Client: The target is a phosphoribosyltransferase domain-containing protein from Bacteroidota.

Target sequence: MSNNKSFAKVLERFRDIAFHEKFDMIVAIANGGIIPAAILNQRLNVNIHLLKINLRDAYQKPKYESPQLIAPIDFDFKGKSILLVEDRVKTGASLALACKLLEGAKLVKTFAVNGKADYALYDEDCFKFPWLL

Starting minibinder: DINDSSIEEAEIRETPEGFNFSVRPPKNRIDLKGLSRRNAKFLIRALIAFKQELVKSESSIRKLEKVLAQLN

This is the structural model for those sequences.
Amino acid sequence: MSNNKSFAKVLERFRDIAFHEKFDMIVAIANGGIIPAAILNQRLNVNIHLLKINLRDAYQKPKYESPQLIAPIDFDFKGKSILLVEDRVKTGASLALACKLLEGAKLVKTFAVNGKADYALYDEDCFKFPWLL
Amino acid sequence: DINDSSIEEAEIRETPEGFNFSVRPPKNRIDLKGLSRRNAKFLIRALIAFKQELVKSESSIRKLEKVLAQLN
């Protein structure tokens, strides 16, 4: 199928996407958001923090019907402008939970490599991440 | 605007909780703890590729490649 995105093509999208806000921090939904957040860190020059939200057990199988916060938030987000980063958005449930947990931030904008978010590189049904080959 | 983040130092350290990866520019620090070996490798490879695409800084890339080699 034609969803084979080269690493170079995906990186061009990271380079070229226009952000309309200035952010104080990047918050990545672990673990899928870590790699996109690190790429964005090299562009936006702000620190990365992790939200540990998981649907899966230790064997990477679905454990919960909805996403759960599985470790305490360990950073101060009050009054901050945040770019919230995930790799793939299907239902939006993880982003919705993360936004709720970040209540008190000045601004939260969402970023997805693939799926619906405030900022997205792609929104395709059969997207394969080049870093998971 | 795209900022050029020079890498002054990059480090990977194995702990009982996983791999801790840090990058030490004066401003744009990455300081990530408890990564699996797989995620640490993918992260560093992604950073190398992005540095090649964005700024073409051989010095920063070389530092990242040395850290990546420690994970093999």

Consultant: All the structures and binding effects we discuss are computed predictions, not measurements.

Client: I need a binder at least as good as the start. Does the I2L, R29H, L32I variant clear that bar?

Consultant: No, it is predicted to fall short. In the starting binder, loop residue Ile2 rests against target Arg15, loop residue Arg29 grazes target Asn41 and Asn47, and strand residue Leu32 meets target Ile48 and Leu50. The variant cannot be placed reliably, so contacts don't explain the decline. The start remains the working design.

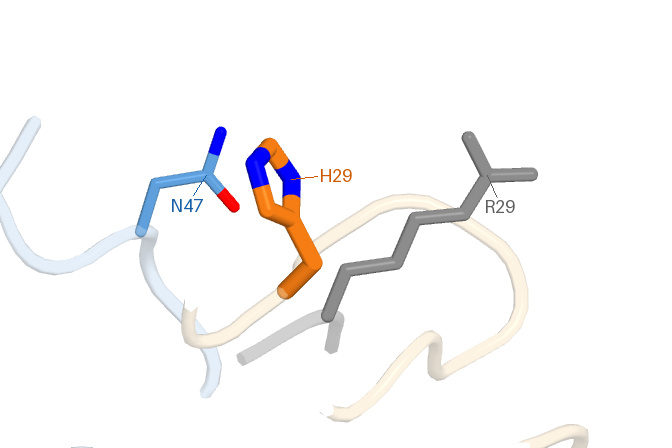
R29H near target Asn47, with the old side chain gray, the new one orange and target residues blue. Here and below, any dashes link polar atoms that lie close in one sampled model; a bond that most other predictions lack is treated as absent in the text.

Client: Would L35Y, A46K and L47M leave it binding any differently?

Consultant: Yes, more weakly, by prediction. The binder's strand residue Leu35 touches target Ile34. On its helix, Leu47 meets target Ala38, and Ala46 skims target Phe7, Ile35 and Ile39. No dependable pose emerges, but a long, charged lysine plausibly suits that greasy patch poorly.

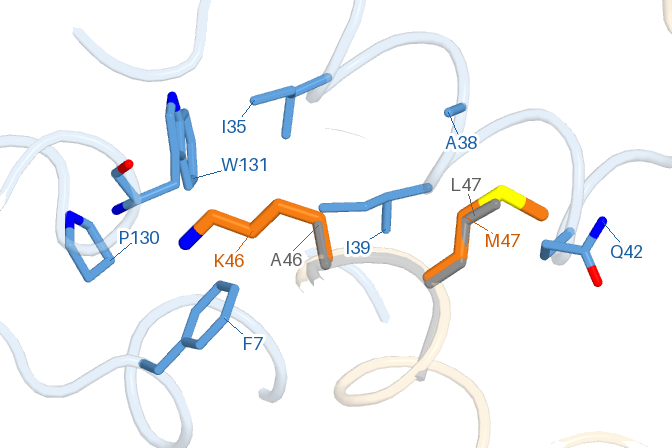
A46K and L47M laid onto the earlier pose, near target Phe7, Ile35, Ala38 and Ile39.

Client: Estimate whether R29K, K51Y and E53I improve, impair or maintain binding.

Consultant: They likely improve it greatly, and this becomes the working design. On the binder's helix, Glu53 forms a salt bridge with target Arg15 but sits near the like-charged Glu12. Isoleucine gives up both interactions and extends its contact from target Leu11 to Phe7 and Ala8, suggesting this spot prefers a hydrophobic group. Binder Tyr51 keeps the lysine's hydrogen bond to target Gln42 and adds packing, while binder Lys29 gains a backbone hydrogen bond to target Asn41. No single mutation can take the credit.

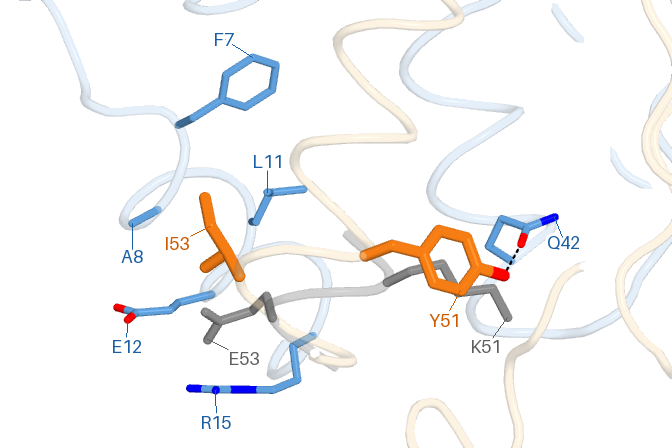
E53I and K51Y with target Phe7, Ala8, Leu11, Glu12, Arg15 and Gln42.

Client: Is A49S at least as good as that working design?

Consultant: Yes, it matches it in predicted binding. Alanine and serine at this helix position both lie against target Phe7, so a small side chain seems sufficient, with or without a hydroxyl. The working design keeps Ala49.

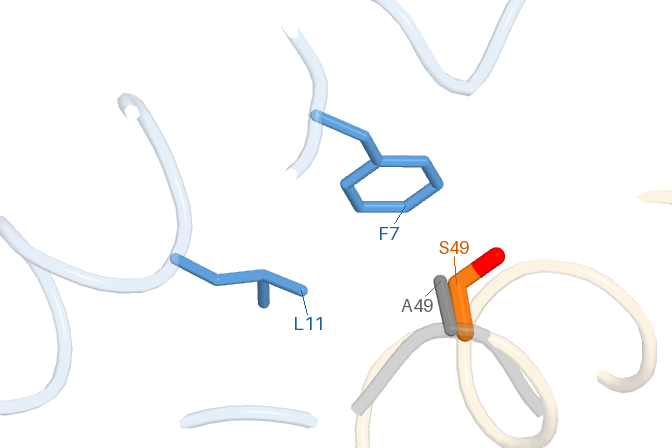
A49S beside target Phe7 and Leu11.

Client: Would I2E, K29R and I30N change binding?

Consultant: Yes, it is expected to be far weaker. Binder Ile2 leans on target Arg15 and Arg43, while binder Lys29 and strand residue Ile30 both engage target Asn41. Making both isoleucines polar may sacrifice useful packing, though the variant's placement is too uncertain to confirm that.

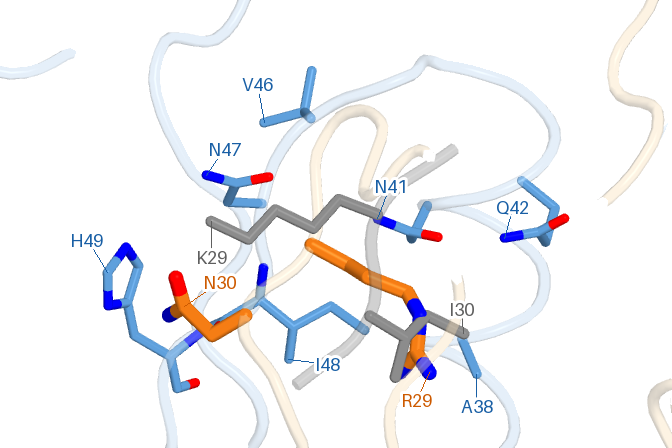
K29R and I30N laid onto the earlier pose, near target Ala38, Asn41 and Asn47.

Client: What is your estimate for I2E, K27Y and L32K?

Consultant: They likely impair binding severely. Besides changing Ile2, this round replaces the binder's loop residue Lys27, against target Asn45, and its Leu32, against target Leu50. There is no trustworthy pose, but putting a charge against that hydrophobic target strand could be costly.

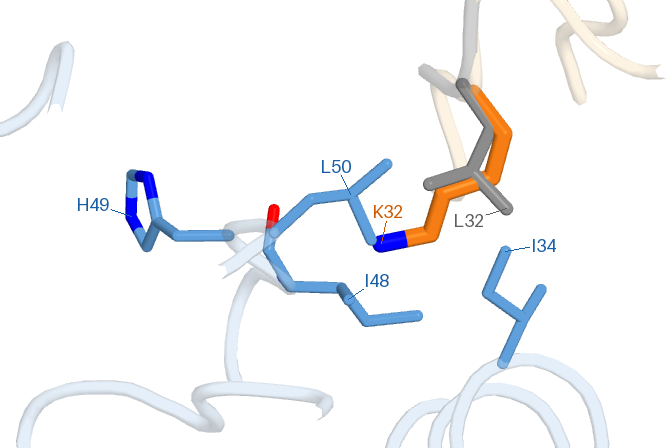
L32K laid onto the earlier pose, near target Ile34, Ile48 and Leu50.

Client: Does the L32M, F42Y, L54W variant hold level with the working design?

Consultant: No, it is predicted to fall far short. Binder Met32 trades target Leu50 for Ile34, Ala38 and Ile48. On the binder's helix, Tyr42 loses the phenylalanine's contact with target Leu132, and Trp54 adds target Glu12 to the leucine's Leu11 and Arg15. Contacts of the binder's N-terminal loop also rearrange. The new contacts apparently fail to make up for those lost.

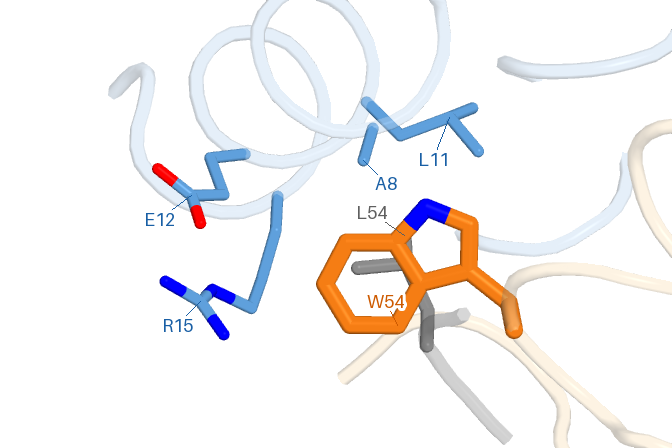
L54W with target Leu11, Glu12 and Arg15.

Client: Would I2W, A46V and L54F make any difference?

Consultant: Yes, computed binding is much weaker. All three enlarge binder side chains already touching the target: Ile2 at target Arg15 and Arg43, Ala46 at target Phe7, and Leu54 at target Leu11 and Arg15. Crowding is a reasonable guess, without a reliable complex to check.

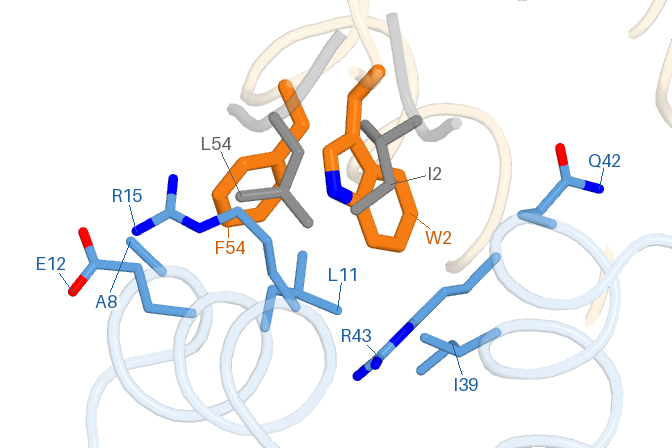
I2W and L54F near target Leu11, Arg15 and Arg43.

Client: Do I2Q, I30N and F50Q improve, impair or maintain binding?

Consultant: They likely impair it badly. Binder Phe50 reaches from the helix to target Leu11, Ile39 and Gln42, and glutamine probably cannot replace that broad nonpolar face. However, two isoleucines go at the same time and the new pose is unresolved, so the blame cannot be assigned.

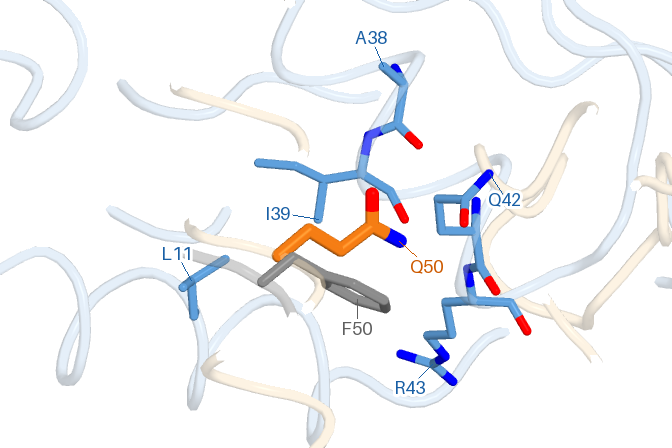
F50Q laid onto the earlier pose, near target Leu11, Ile39 and Gln42.

Client: Does L47F alone meet the working design's standard?

Consultant: No, the prediction puts it far below. Binder Leu47 sits against Ala38 on a target helix. With phenylalanine there is no convincing placement, and I infer that the gap is too tight for a rigid ring, hydrophobic though it is.

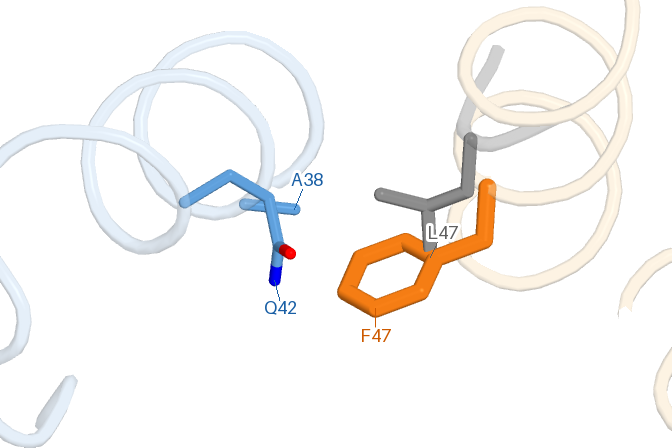
L47F beside target Ala38 and Gln42.

Client: Would D4Y, N39L and F42R leave it binding differently?

Consultant: Yes, more strongly in the prediction, and all three carry forward. In the binder's loop, Asp4 has no steady partner, whereas Tyr4 lies against target Gln42 and Arg43. On its helix, Asn39 only brushes target Asn31, whereas Leu39 presses against that residue and target Ile35. Binder Arg42 preserves the contact with target Leu132 and adds a hydrogen bond to its backbone, a job suited to a long chain with a polar tip. Any of these may contribute.

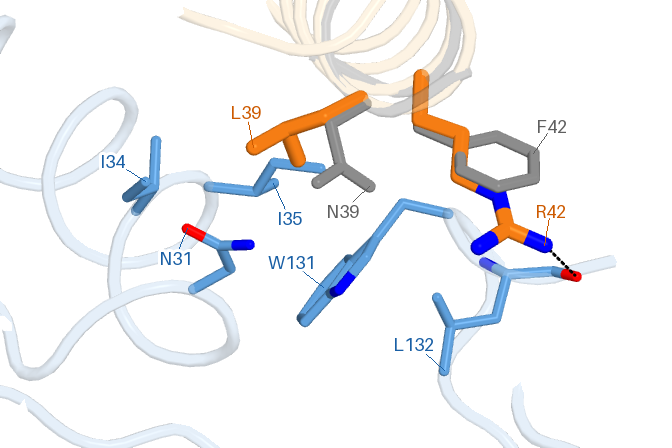
F42R and N39L with target Asn31, Ile35 and Leu132.

Client: Estimate the effect of K29P.

Consultant: It likely improves binding, and it joins the working design. The lysine's backbone hydrogen bond to target Asn41 disappears, and proline only grazes target Asn41 and Asn47, but neighboring binder Asn28 gains contact with that Asn47. Proline restricts the backbone, so it may hold this loop in a useful shape.

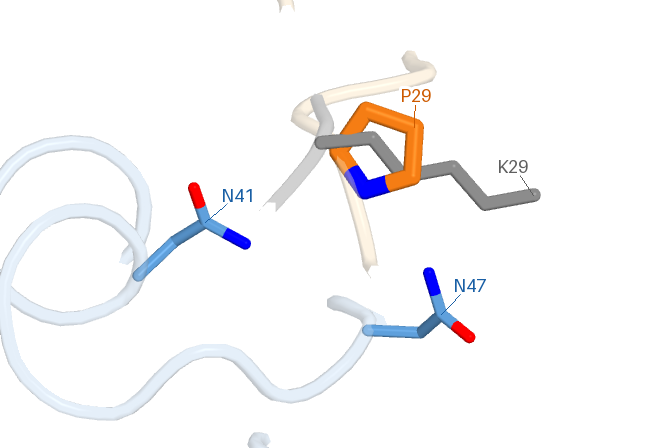
K29P near target Asn41 and Asn47.

Client: Does the L39W, L43S, I53V variant clear that new bar?

Consultant: Yes, it is predicted to match it, though the working design stays unchanged. Binder Trp39 extends beyond target Asn31 to Ile35 and Leu132. Meanwhile, binder Ser43 largely gives up the leucine's hold on target Ile35, and binder Val53 keeps target Ala8 and Leu11 but loses Phe7. Gains and losses along the helix may cancel.

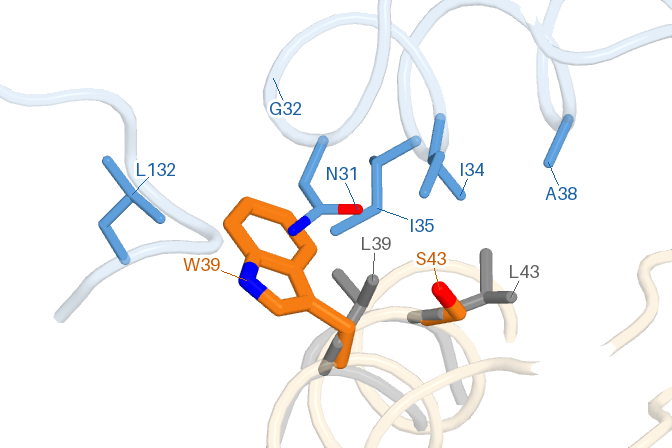
L39W and L43S with target Asn31, Ile35 and Leu132.

Client: Would K27S, L32W and A49L alter binding?

Consultant: Yes, modelled binding is far weaker. Binder Ser27 loses the lysine's backbone hydrogen bond to target Asn45. Binder Trp32 touches target Ile34 as well as Ile48, and binder Leu49 still meets target Phe7, but the pose shifts and binder Pro26 parts from target Asn41 and Asn45. The bulkier side chains may push the binder out of place.

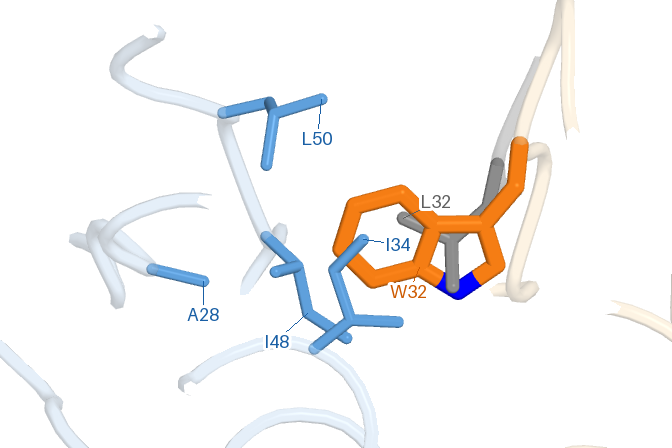
L32W among target Ile34, Ile48 and Leu50.

Client: Does L43F improve, impair or maintain binding?

Consultant: It likely impairs it sharply. Binder Leu43 nestles against target Ile35, and the variant has no credible pose. Serine is tolerated here alongside two other mutations, so excess bulk seems a likelier problem than losing the leucine.

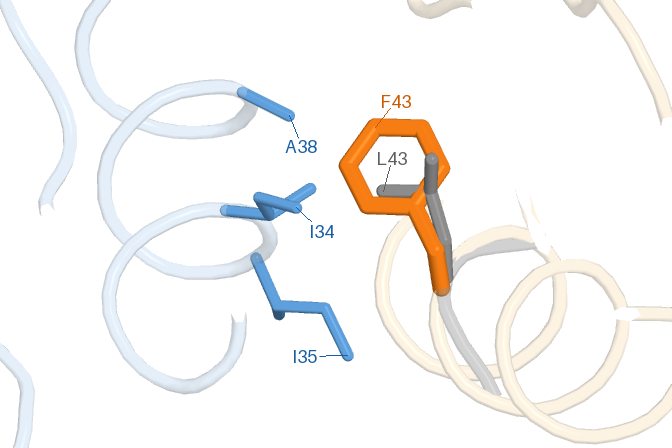
L43F laid onto the earlier pose, near target Ile34, Ile35 and Ala38.

Client: Is the K27L, R45Y, A46Y variant at least as good as the working design?

Consultant: No, it is expected to be far worse. Binder Ala46 touches target Phe7, and tyrosine adds target Ile35, Pro130 and Trp131, with a hydrogen bond to the Pro130 backbone. Binder helix position 45 has no steady partner either way. However, binder Leu27 touches target Asn45 without the earlier backbone hydrogen bond, and binder Pro26 and Asn28 lose interactions with target Asn41. Loosening that loop may outweigh the tyrosine's gains.

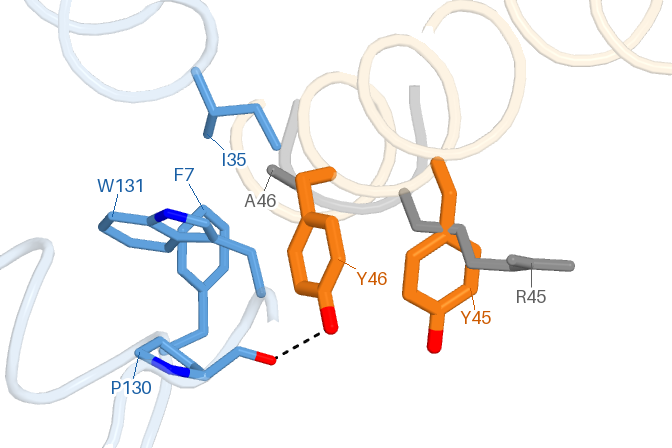
A46Y and R45Y with target Phe7, Ile35, Pro130 and Trp131.

Client: Would P25Y, P29S and L32I leave it binding any differently?

Consultant: Yes, more weakly, as computed. In the binder's loop, Pro25 only skims target Gln42, while Tyr25 lies against it and forms a hydrogen bond. Binder Ser29 stays peripheral, and binder Ile32 swaps target Ile48 for Ile34. Binder Pro26 and Lys27 lose interactions with target Asn45, which would fit Pro29 steadying the loop, although this round doesn't isolate it.

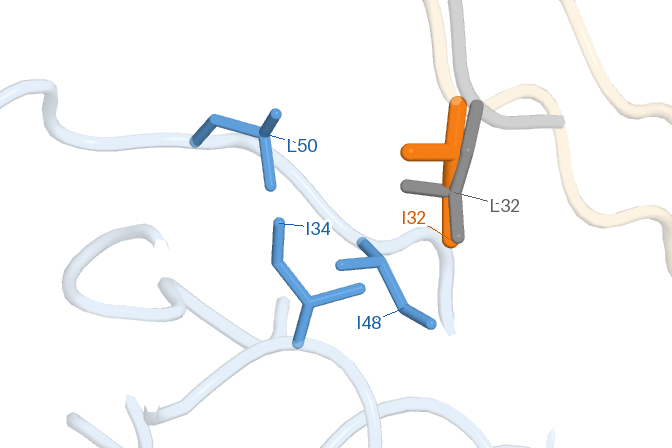
L32I beside target Ile34, Ile48 and Leu50.

Client: Which design ranks best overall?

Consultant: The one carrying D4Y, N39L, F42R, K51Y and E53I, with proline replacing the original Arg29. Its predicted binding is far better than the start's, and its interface is modelled with confidence.

Its sequence: DINYSSIEEAEIRETPEGFNFSVRPPKNPIDLKGLSRRLAKRLIRALIAFYQILVKSESSIRKLEKVLAQLN

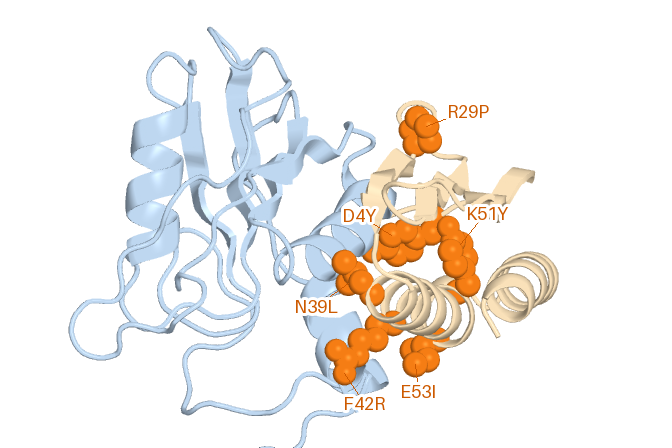
The whole final complex, with the target pale blue, the binder pale orange and side chains that differ from the start as orange spheres.

Client: What does this target want from a binder?

Consultant: The predictions favor a helix with a hydrophobic face: binder Phe50, Ile53 and Leu54 around target Leu11, small residues at binder positions 46 and 49 against target Phe7, and leucines at binder positions 39 and 43 by target Asn31 and Ile35. Polar tips complete it, with binder Tyr51 hydrogen bonding to target Gln42 and binder Arg42 reaching target Leu132.

Outside the helix, they favor binder Ile2 and Tyr4 against target Arg43, and binder Ile30 and Leu32 against target Ala38 and Ile48 respectively. Binder residues 26 to 28 grip target Asn41 and Asn45, probably helped by the proline that follows.

They most clearly disfavor phenylalanine at binder positions 43 and 47. With less certainty, since those mutations come in groups, they argue against enlarging binder Ala46, replacing its Ile2, Leu32 or Leu54, or making its Ile30 or Phe50 polar. Extra contacts are not predicted to pay when the loop loses its grip on target Asn41 and Asn45.